Side-chain swaps in a nanobody directed at ClpS

The surface that this nanobody covers on ClpS, the ATP-dependent Clp protease adapter protein from Pseudomonadota, is built from helices and an adjoining loop, and mixes hydrophobic side chains with charged ones. Every structure and every verdict on binding described here comes from computation, and none from experiment.

The target sequence is: MATTPPDQPPVQPPDHTPSRDSDIGLATRPRRLATKPPTMYQVVLLNDDFTPMEFVVLVLQEFFNKDREAATSIMLKVHMEGRGICGVYPKDIAQTKVEHVMEAARAAGHPLQCICEPVE

The starting nanobody is: DVQLVESGGGLVQPGGSLRLSCAASGFTNRKYIMSWFRQAPGKEREFIGAIIWSDGIAYYADSEKGRFTISRDNSKNTLYLQMNSLRPEDTAVYYCAAEPIDDTSFRMRMDYWGQGTLVTVSS

Folding the sequences together gives this model.
Amino acid sequence: MATTPPDQPPVQPPDHTPSRDSDIGLATRPRRLATKPPTMYQVVLLNDDFTPMEFVVLVLQEFFNKDREAATSIMLKVHMEGRGICGVYPKDIAQTKVEHVMEAARAAGHPLQCICEPVE
Amino acid sequence: DVQLVESGGGLVQPGGSLRLSCAASGFTNRKYIMSWFRQAPGKEREFIGAIIWSDGIAYYADSEKGRFTISRDNSKNTLYLQMNSLRPEDTAVYYCAAEPIDDTSFRMRMDYWGQGTLVTVSS
């Protein structure tokens, strides 16, 4: 009784060559496409003893579109806790933000450090 | 010379509220960051939050968001910490601290400290 109807394979063919899926005959473990949301990265400012508070506020306003109150709050977090999150972006944009901040800091003669790291 | 005196500590039941005060004297200008810290027995001192005195812009440690509010009254030179929904884990000596704002440095330096006020949260 009751056979499964034959059907179209459920397929989103990857257009890329061989990902090594050995799913031939492995109905017990259907392979899901490895689609996942892009990993987002947070851009982080790190405290140091020499970068002026006003420079940090200006960086946050210029490169991260923070208004004065938000920029000051993030600056206080960097000052009090050693680090503060400036924003969350896709990886390439986050890396570009880091580069621009580091360039501006060095051009202004400040040792300010900026990094990006994955959000979990 | 800046002097800071905390008050308002005491015994409170879990779920209760308490407002601490920090009376400041000796301010010669208004360029200060004022902060609250606490230290429970046997633990390291913990940052609660800070406020820039002149404009009231505040920052709170993430672990304290939503339960604690920092405010100040310029006319009385007094900093406040409103604590709500208190838990036994909030039992600690609470300290008020002050740091002058220094345009040439970003290093944290809480130069002035009060003697602390004890808060005990227990039934």
């Amino acid at each position: 009784m009751a056979t499964t109807p034959p059907d179209q394979p459920p397929v989103q063919p990857p257009d890329h060559t061989p990902s090594r899926d050995s799913d031939i005959g492995l109905a017990t473990r259907p392979r899901r496409l490895a689609t996942k949301p892009p990993t987002m990265y947070q851009v982080v400012l790190l405290n140091d003893d020499f970068t002026p508070m006003e420079f940090v506020v200006l960086v946050l306003q210029e490169f991260f579109n923070k208004d004065r109150e938000a920029a000051t709050s993030i600056m206080l977090k960097v000052h009090m806790e050693g680090r503060g999150i400036c924003g969350v972006y896709p990886k390439d944009i986050a890396q570009t933000k880091v580069e621009h901040v580091m360039e501006a800091a060095r051009a202004a003669g400040h040792p300010l450090q900026c990094i990006c790291e994955p959000v979990e | 010379d800046v002097q800071l005196v905390e008050s308002g500590g005491g015994l409170v039941q879990p779920g209760g509220s308490l407002r601490l005060s920090c009376a400041a004297s000796g301010f010669t200008n208004r360029k200060y960051i004022m902060s609250w810290f606490r230290q429970a027995p046997g633990k390291e001192r913990e940052f609660i939050g800070a406020i820039i005195w002149s404009d009231g812009i505040a920052y709170y440690a993430d672990s304290e968001k939503g339960r604690f509010t920092i405010s100040r009254d310029n006319s009385k030179n007094t900093l406040y910490l409103q604590m709500n929904s208190l838990r036994p884990e909030d039992t600690a000596v609470y300290y008020c601290a002050a740091e002058p704002i220094d345009d040439t440095s970003f290093r944290m330096r809480m130069d002035y400290w009060g003697q602390g006020t004890l808060v005990t949260v227990s039934s």

In the starting model, the binder's CDR2 lies along the target's helical stretch from R68 to E81. CDR1 and nearby framework residues gather around target M80, while CDR3 reaches target M53, H79 and the loop from N47 to P52. Each round makes one swap in the working design, meaning the best design found up to that point.

The first round makes the swap E99A in CDR3, where the glutamate hydrogen-bonds to target H79 and rests against it. Following E99A, the complex is predicted to show impaired binding, and the starting design stays in place. The variant cannot be positioned reliably on the target, so its contacts are unknown. Alanine has no side-chain group for the hydrogen bond, which plausibly accounts for the loss.

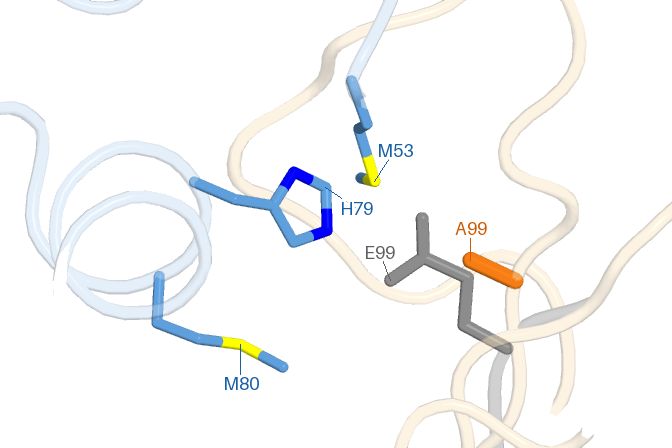
The E99A swap is shown with the old side chain in gray, the new one in orange, and target residues M53, H79 and M80 in blue. Each close-up shows one of several predicted models, with close polar atoms joined by dashes; the description keeps to bonds found in a majority of the models.

S105G alters a CDR3 serine that hydrogen-bonds to the backbone of target D49. The computed verdict on S105G is a probable improvement, and it enters the working design. The glycine only grazes target D49, F50, T51 and P52, and binder R107 stops resting on D49. These contacts do not explain the gain, although glycine may let the loop bend more comfortably.

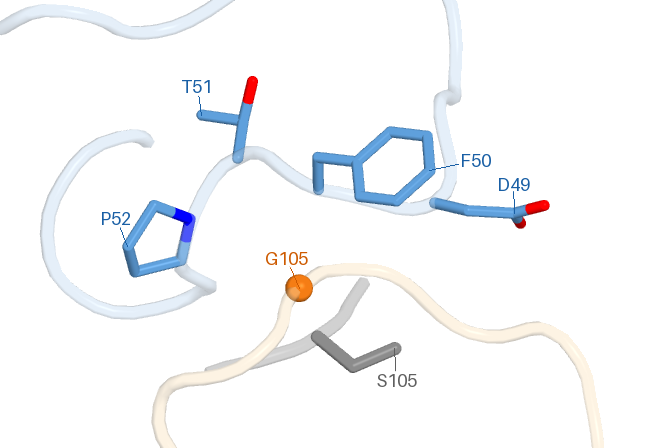
S105G is shown beside target D49, F50, T51 and P52.

In CDR2, A50Y replaces an alanine that sits against target M80. This swap likely makes the nanobody a far looser binder than the working design, and it is dropped. No dependable model of the complex emerges. Since other binder residues already surround M80, there is probably too little room for an aromatic ring.

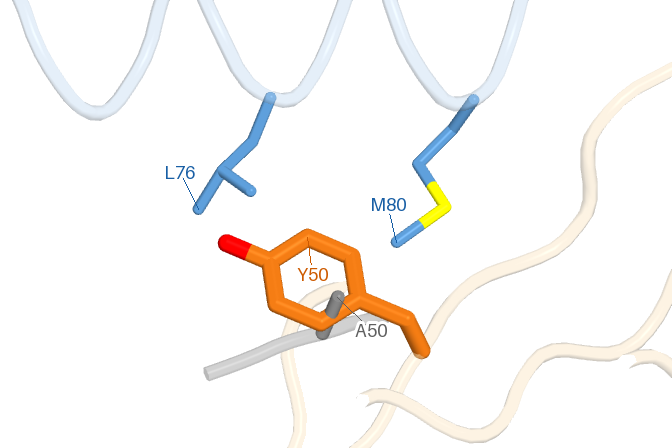
A50Y is shown with target L76 and M80.

G105R puts arginine in place of the glycine that skims the target loop from D49 to P52. What happens to predicted binding with G105R is that it goes down, so glycine stays. The variant's placement is too uncertain to read contacts from. A positive charge might seem suited to target D49, but the result suggests that bulk or lost backbone freedom outweighs any attraction.

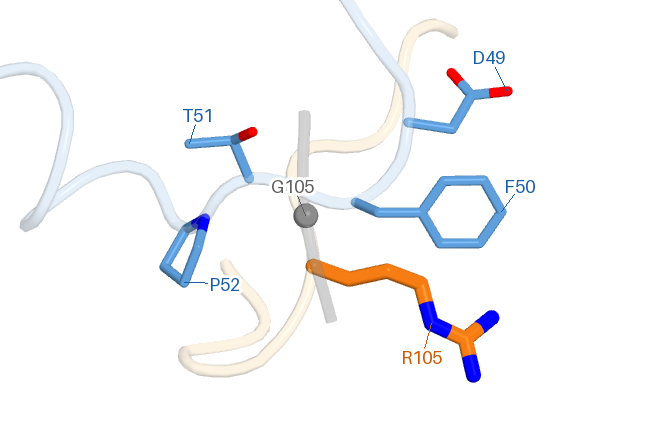
G105R appears alongside target D49, F50, T51 and P52.

G105H exchanges the same glycine, with its light touch on the target loop, for histidine. Following G105H, the modelled complex shows impaired binding, and the swap is set aside. Again there is no trustworthy bound arrangement. Serine, arginine and histidine all trail glycine, which points to a need for smallness or flexibility here.

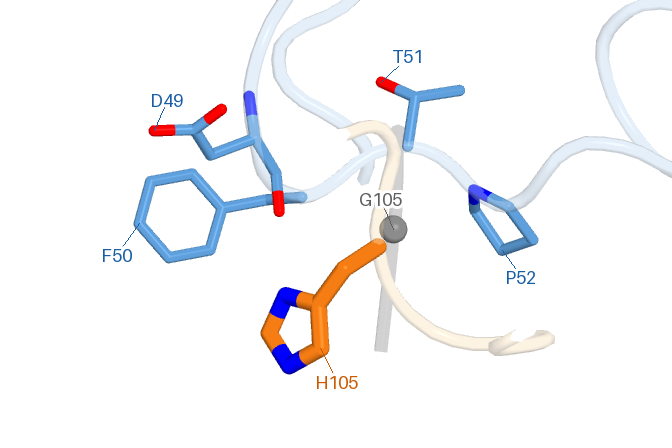
G105H is drawn with target D49, F50, T51 and P52.

E99D shortens the binder glutamate that hydrogen-bonds to target H79 by one methylene group and keeps its charge. For E99D on this target, the prediction is a large impairment, and glutamate is retained. The binding geometry is unresolved, but a reasonable inference is that the shorter side chain cannot bring its carboxylate to the histidine.

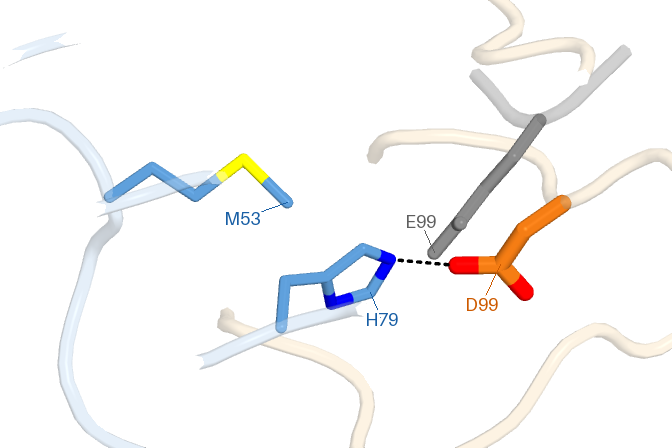
E99D is shown near target M53 and H79.

E99Q keeps the length of that same partner of target H79 and replaces its carboxylate with a neutral amide. Relative to the working design, E99Q likely makes a much looser binder, and it is discarded. This variant also lacks a reliable placement. Taken together, alanine, aspartate and glutamine suggest that the position needs both reach and negative charge.

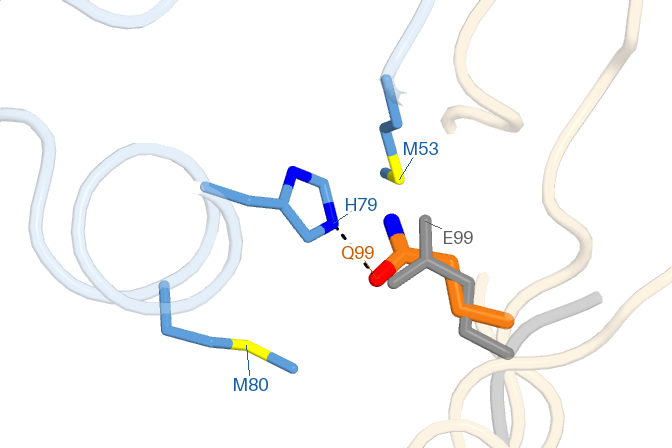
E99Q is shown with target M53, H79 and M80.

F106L changes a CDR3 phenylalanine that nestles among target N47, M53, V56, M75 and V78, with its backbone hydrogen-bonded to that of target T51. With F106L, predicted binding goes up sharply, and the swap is carried forward. Leucine keeps these contacts, also meets target H79, and adds a main-chain hydrogen bond with target D48. Nearby, binder E99 now leans on H79, while binder R107 lies against D48 and forms a salt bridge with target D49. The smaller, branched side chain probably fits this largely hydrophobic pocket better, letting the surrounding loop settle against the rim.

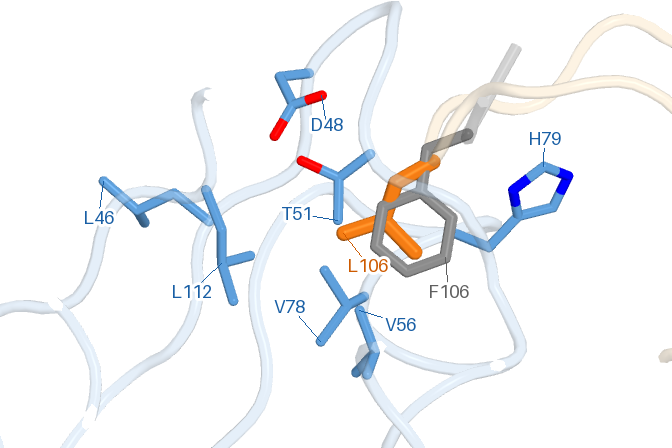
F106L is shown among target L46, D48, T51, V56, V78, H79 and L112.

R107T replaces the CDR3 arginine that touches target D48, pairs with target D49 and hydrogen-bonds through its backbone to target H79. Following R107T, the complex is expected to show weaker binding, so arginine remains. Threonine keeps the H79 bond and makes hydrogen bonds to target N47, D49 and the D48 backbone. However, the salt bridge is gone, and binder D62 comes close to the similarly charged target E81. The new hydrogen bonds apparently fail to repay these electrostatic costs.

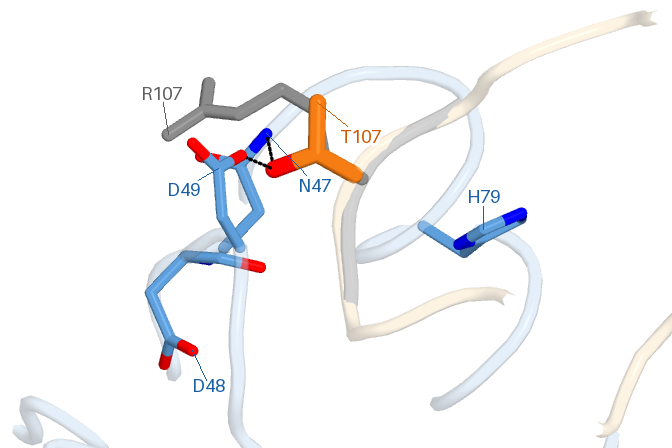
R107T is drawn beside target N47, D48, D49 and H79.

R107Y substitutes an aromatic ring for the same arginine, the partner of target D48, D49 and H79. The computed verdict on R107Y is a probable severe impairment, and the working design is unchanged. No credible pose is available to inspect. Tyrosine, like threonine, gives up the positive charge beside an acidic loop, and its rigid ring may also be hard to accommodate.

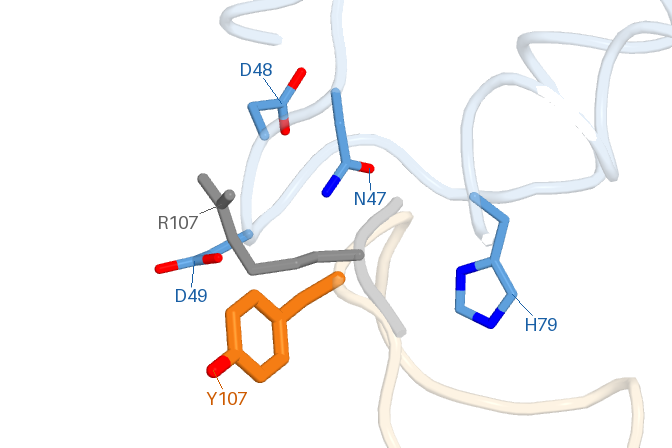
R107Y appears with target N47, D48, D49 and H79.

Back in CDR2, I57L alters an isoleucine lying across target E69 and T72. I57L likely leaves the binder neither tighter nor looser, and isoleucine is kept. Leucine touches the same residues, with mixed shifts elsewhere. Binder T104 meets target M53 and the G105 backbone bonds to target H79, but binder A50 loses target M80, binder L106 loses target M75, and binder D62 nears the like charge of target E81. These changes may be minor or may cancel.

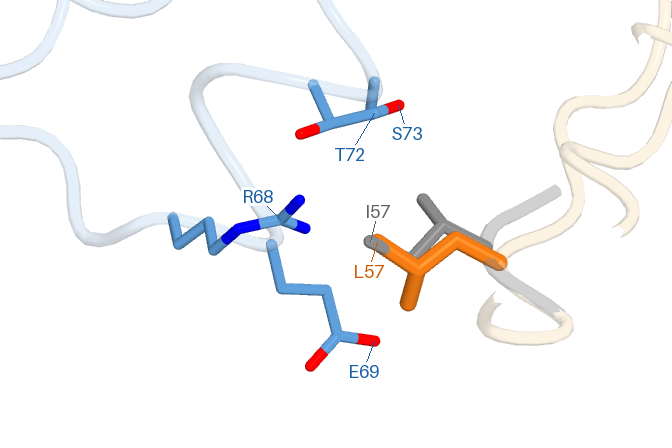
I57L is shown with target R68, E69, T72 and S73.

I101L makes the same exchange in CDR3, at an isoleucine resting on target M53. With I101L, predicted binding stays put, and the swap is not adopted. Leucine also rests on M53, suggesting that this contact is indifferent to where the hydrophobic side chain branches.

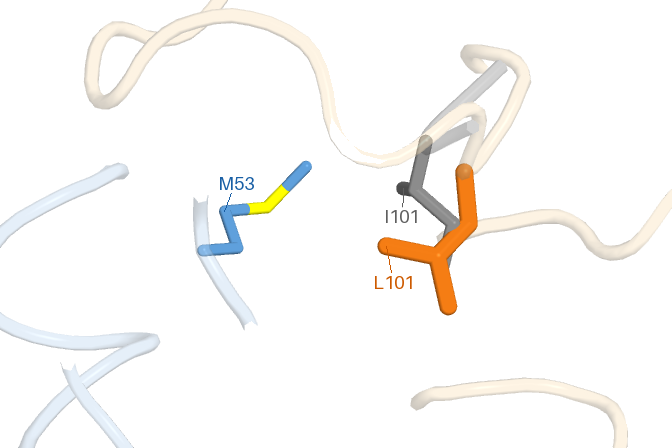
I101L is shown next to target M53.

T104R lengthens a CDR3 residue that only brushes target D49 and F50. Following T104R, the complex shows improved binding in the prediction, and arginine joins the working design. The new side chain lies against target M53, while a salt bridge between binder R109 and target D49 disappears. Arginine gains no charged partner here, so the benefit may come from its long aliphatic stem covering the methionine.

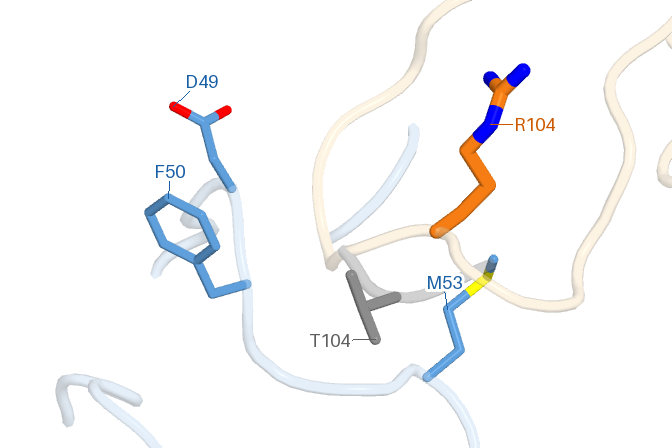
T104R is drawn with target D49, F50 and M53.

M108A trims a CDR3 methionine that contacts target H79 and M80 and shares a main-chain hydrogen bond with H79. On this target, M108A is computed to be a probable improvement, and it is kept. Alanine preserves all of those interactions, so the contacts alone do not explain the gain. Perhaps a methyl group suffices, and the longer chain adds crowding or is costly to immobilize.

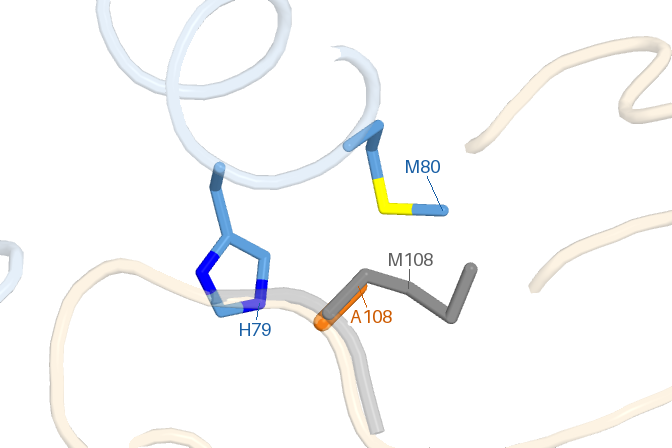
M108A is shown against target H79 and M80.

L106D puts a carboxylate in place of the binder leucine that sits among target N47, T51, M53, V56, M75, V78 and H79 and makes main-chain bonds with D48 and T51. L106D likely makes the nanobody a far looser binder than the working design, and leucine stays. Aspartate holds no persistent contact with the target. Binder R107 also comes away from target D48, and both R107 and A108 lose their backbone bonds to target H79. The cost of burying a charge probably keeps the residue out of the pocket and loosens its neighbours.

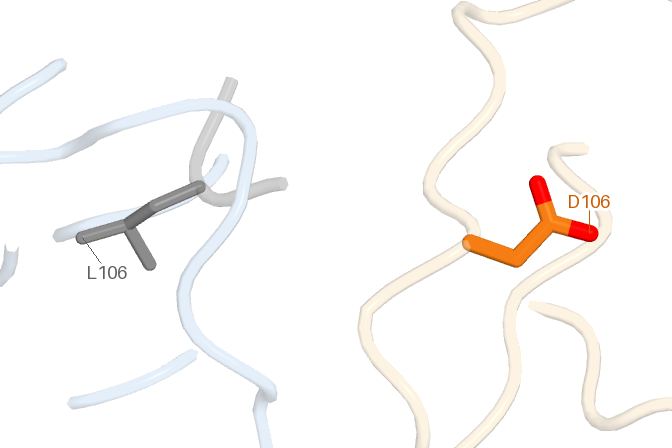
L106D is shown with the old binder laid onto the new pose and no target residue close enough to be drawn.

The best design overall carries S105G, F106L, T104R and M108A, all in CDR3. It is predicted to bind far better than the starting nanobody, and its interface is modelled with confidence.

Its sequence is: DVQLVESGGGLVQPGGSLRLSCAASGFTNRKYIMSWFRQAPGKEREFIGAIIWSDGIAYYADSEKGRFTISRDNSKNTLYLQMNSLRPEDTAVYYCAAEPIDDRGLRARMDYWGQGTLVTVSS

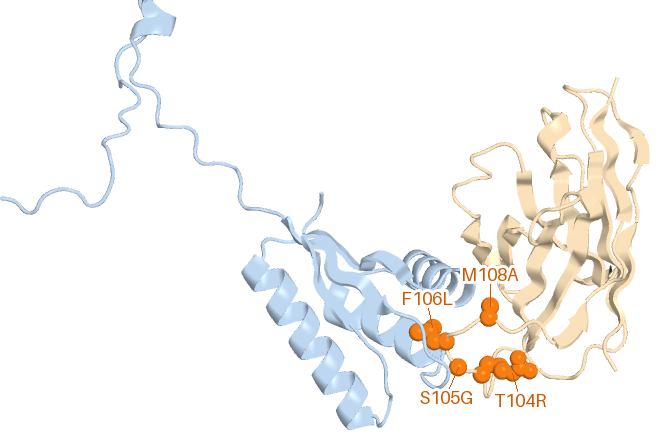
The whole final complex is shown with the target in pale blue, the binder in pale orange, and the side chains that differ from the start as orange spheres.

The predictions favor a binder that places leucine at position 106 in the ClpS pocket lined by M53, V56, M75 and V78, with the backbone of binder residues 106 to 108 hydrogen-bonded to target D48, T51 and H79. Around that anchor they favor glutamate at 99 for target H79, arginine at 107 for target D49, and a long side chain such as arginine at 104 over target M53. Small residues are preferred at 105 (glycine) and at 108 and 50 (alanine), while isoleucine and leucine serve about equally at 57 and 101. The remaining contacts, untested by swaps, include binder I33, F47, I52 and M110 over the patch around target L76 and M80, binder D55 paired with target R68, and binder Y59 bonded to target K77 and E81. The predictions argue against putting an acidic side chain in the pocket, adding bulk at 50 or 105, shortening or neutralizing the glutamate at 99, and removing the positive charge at 107.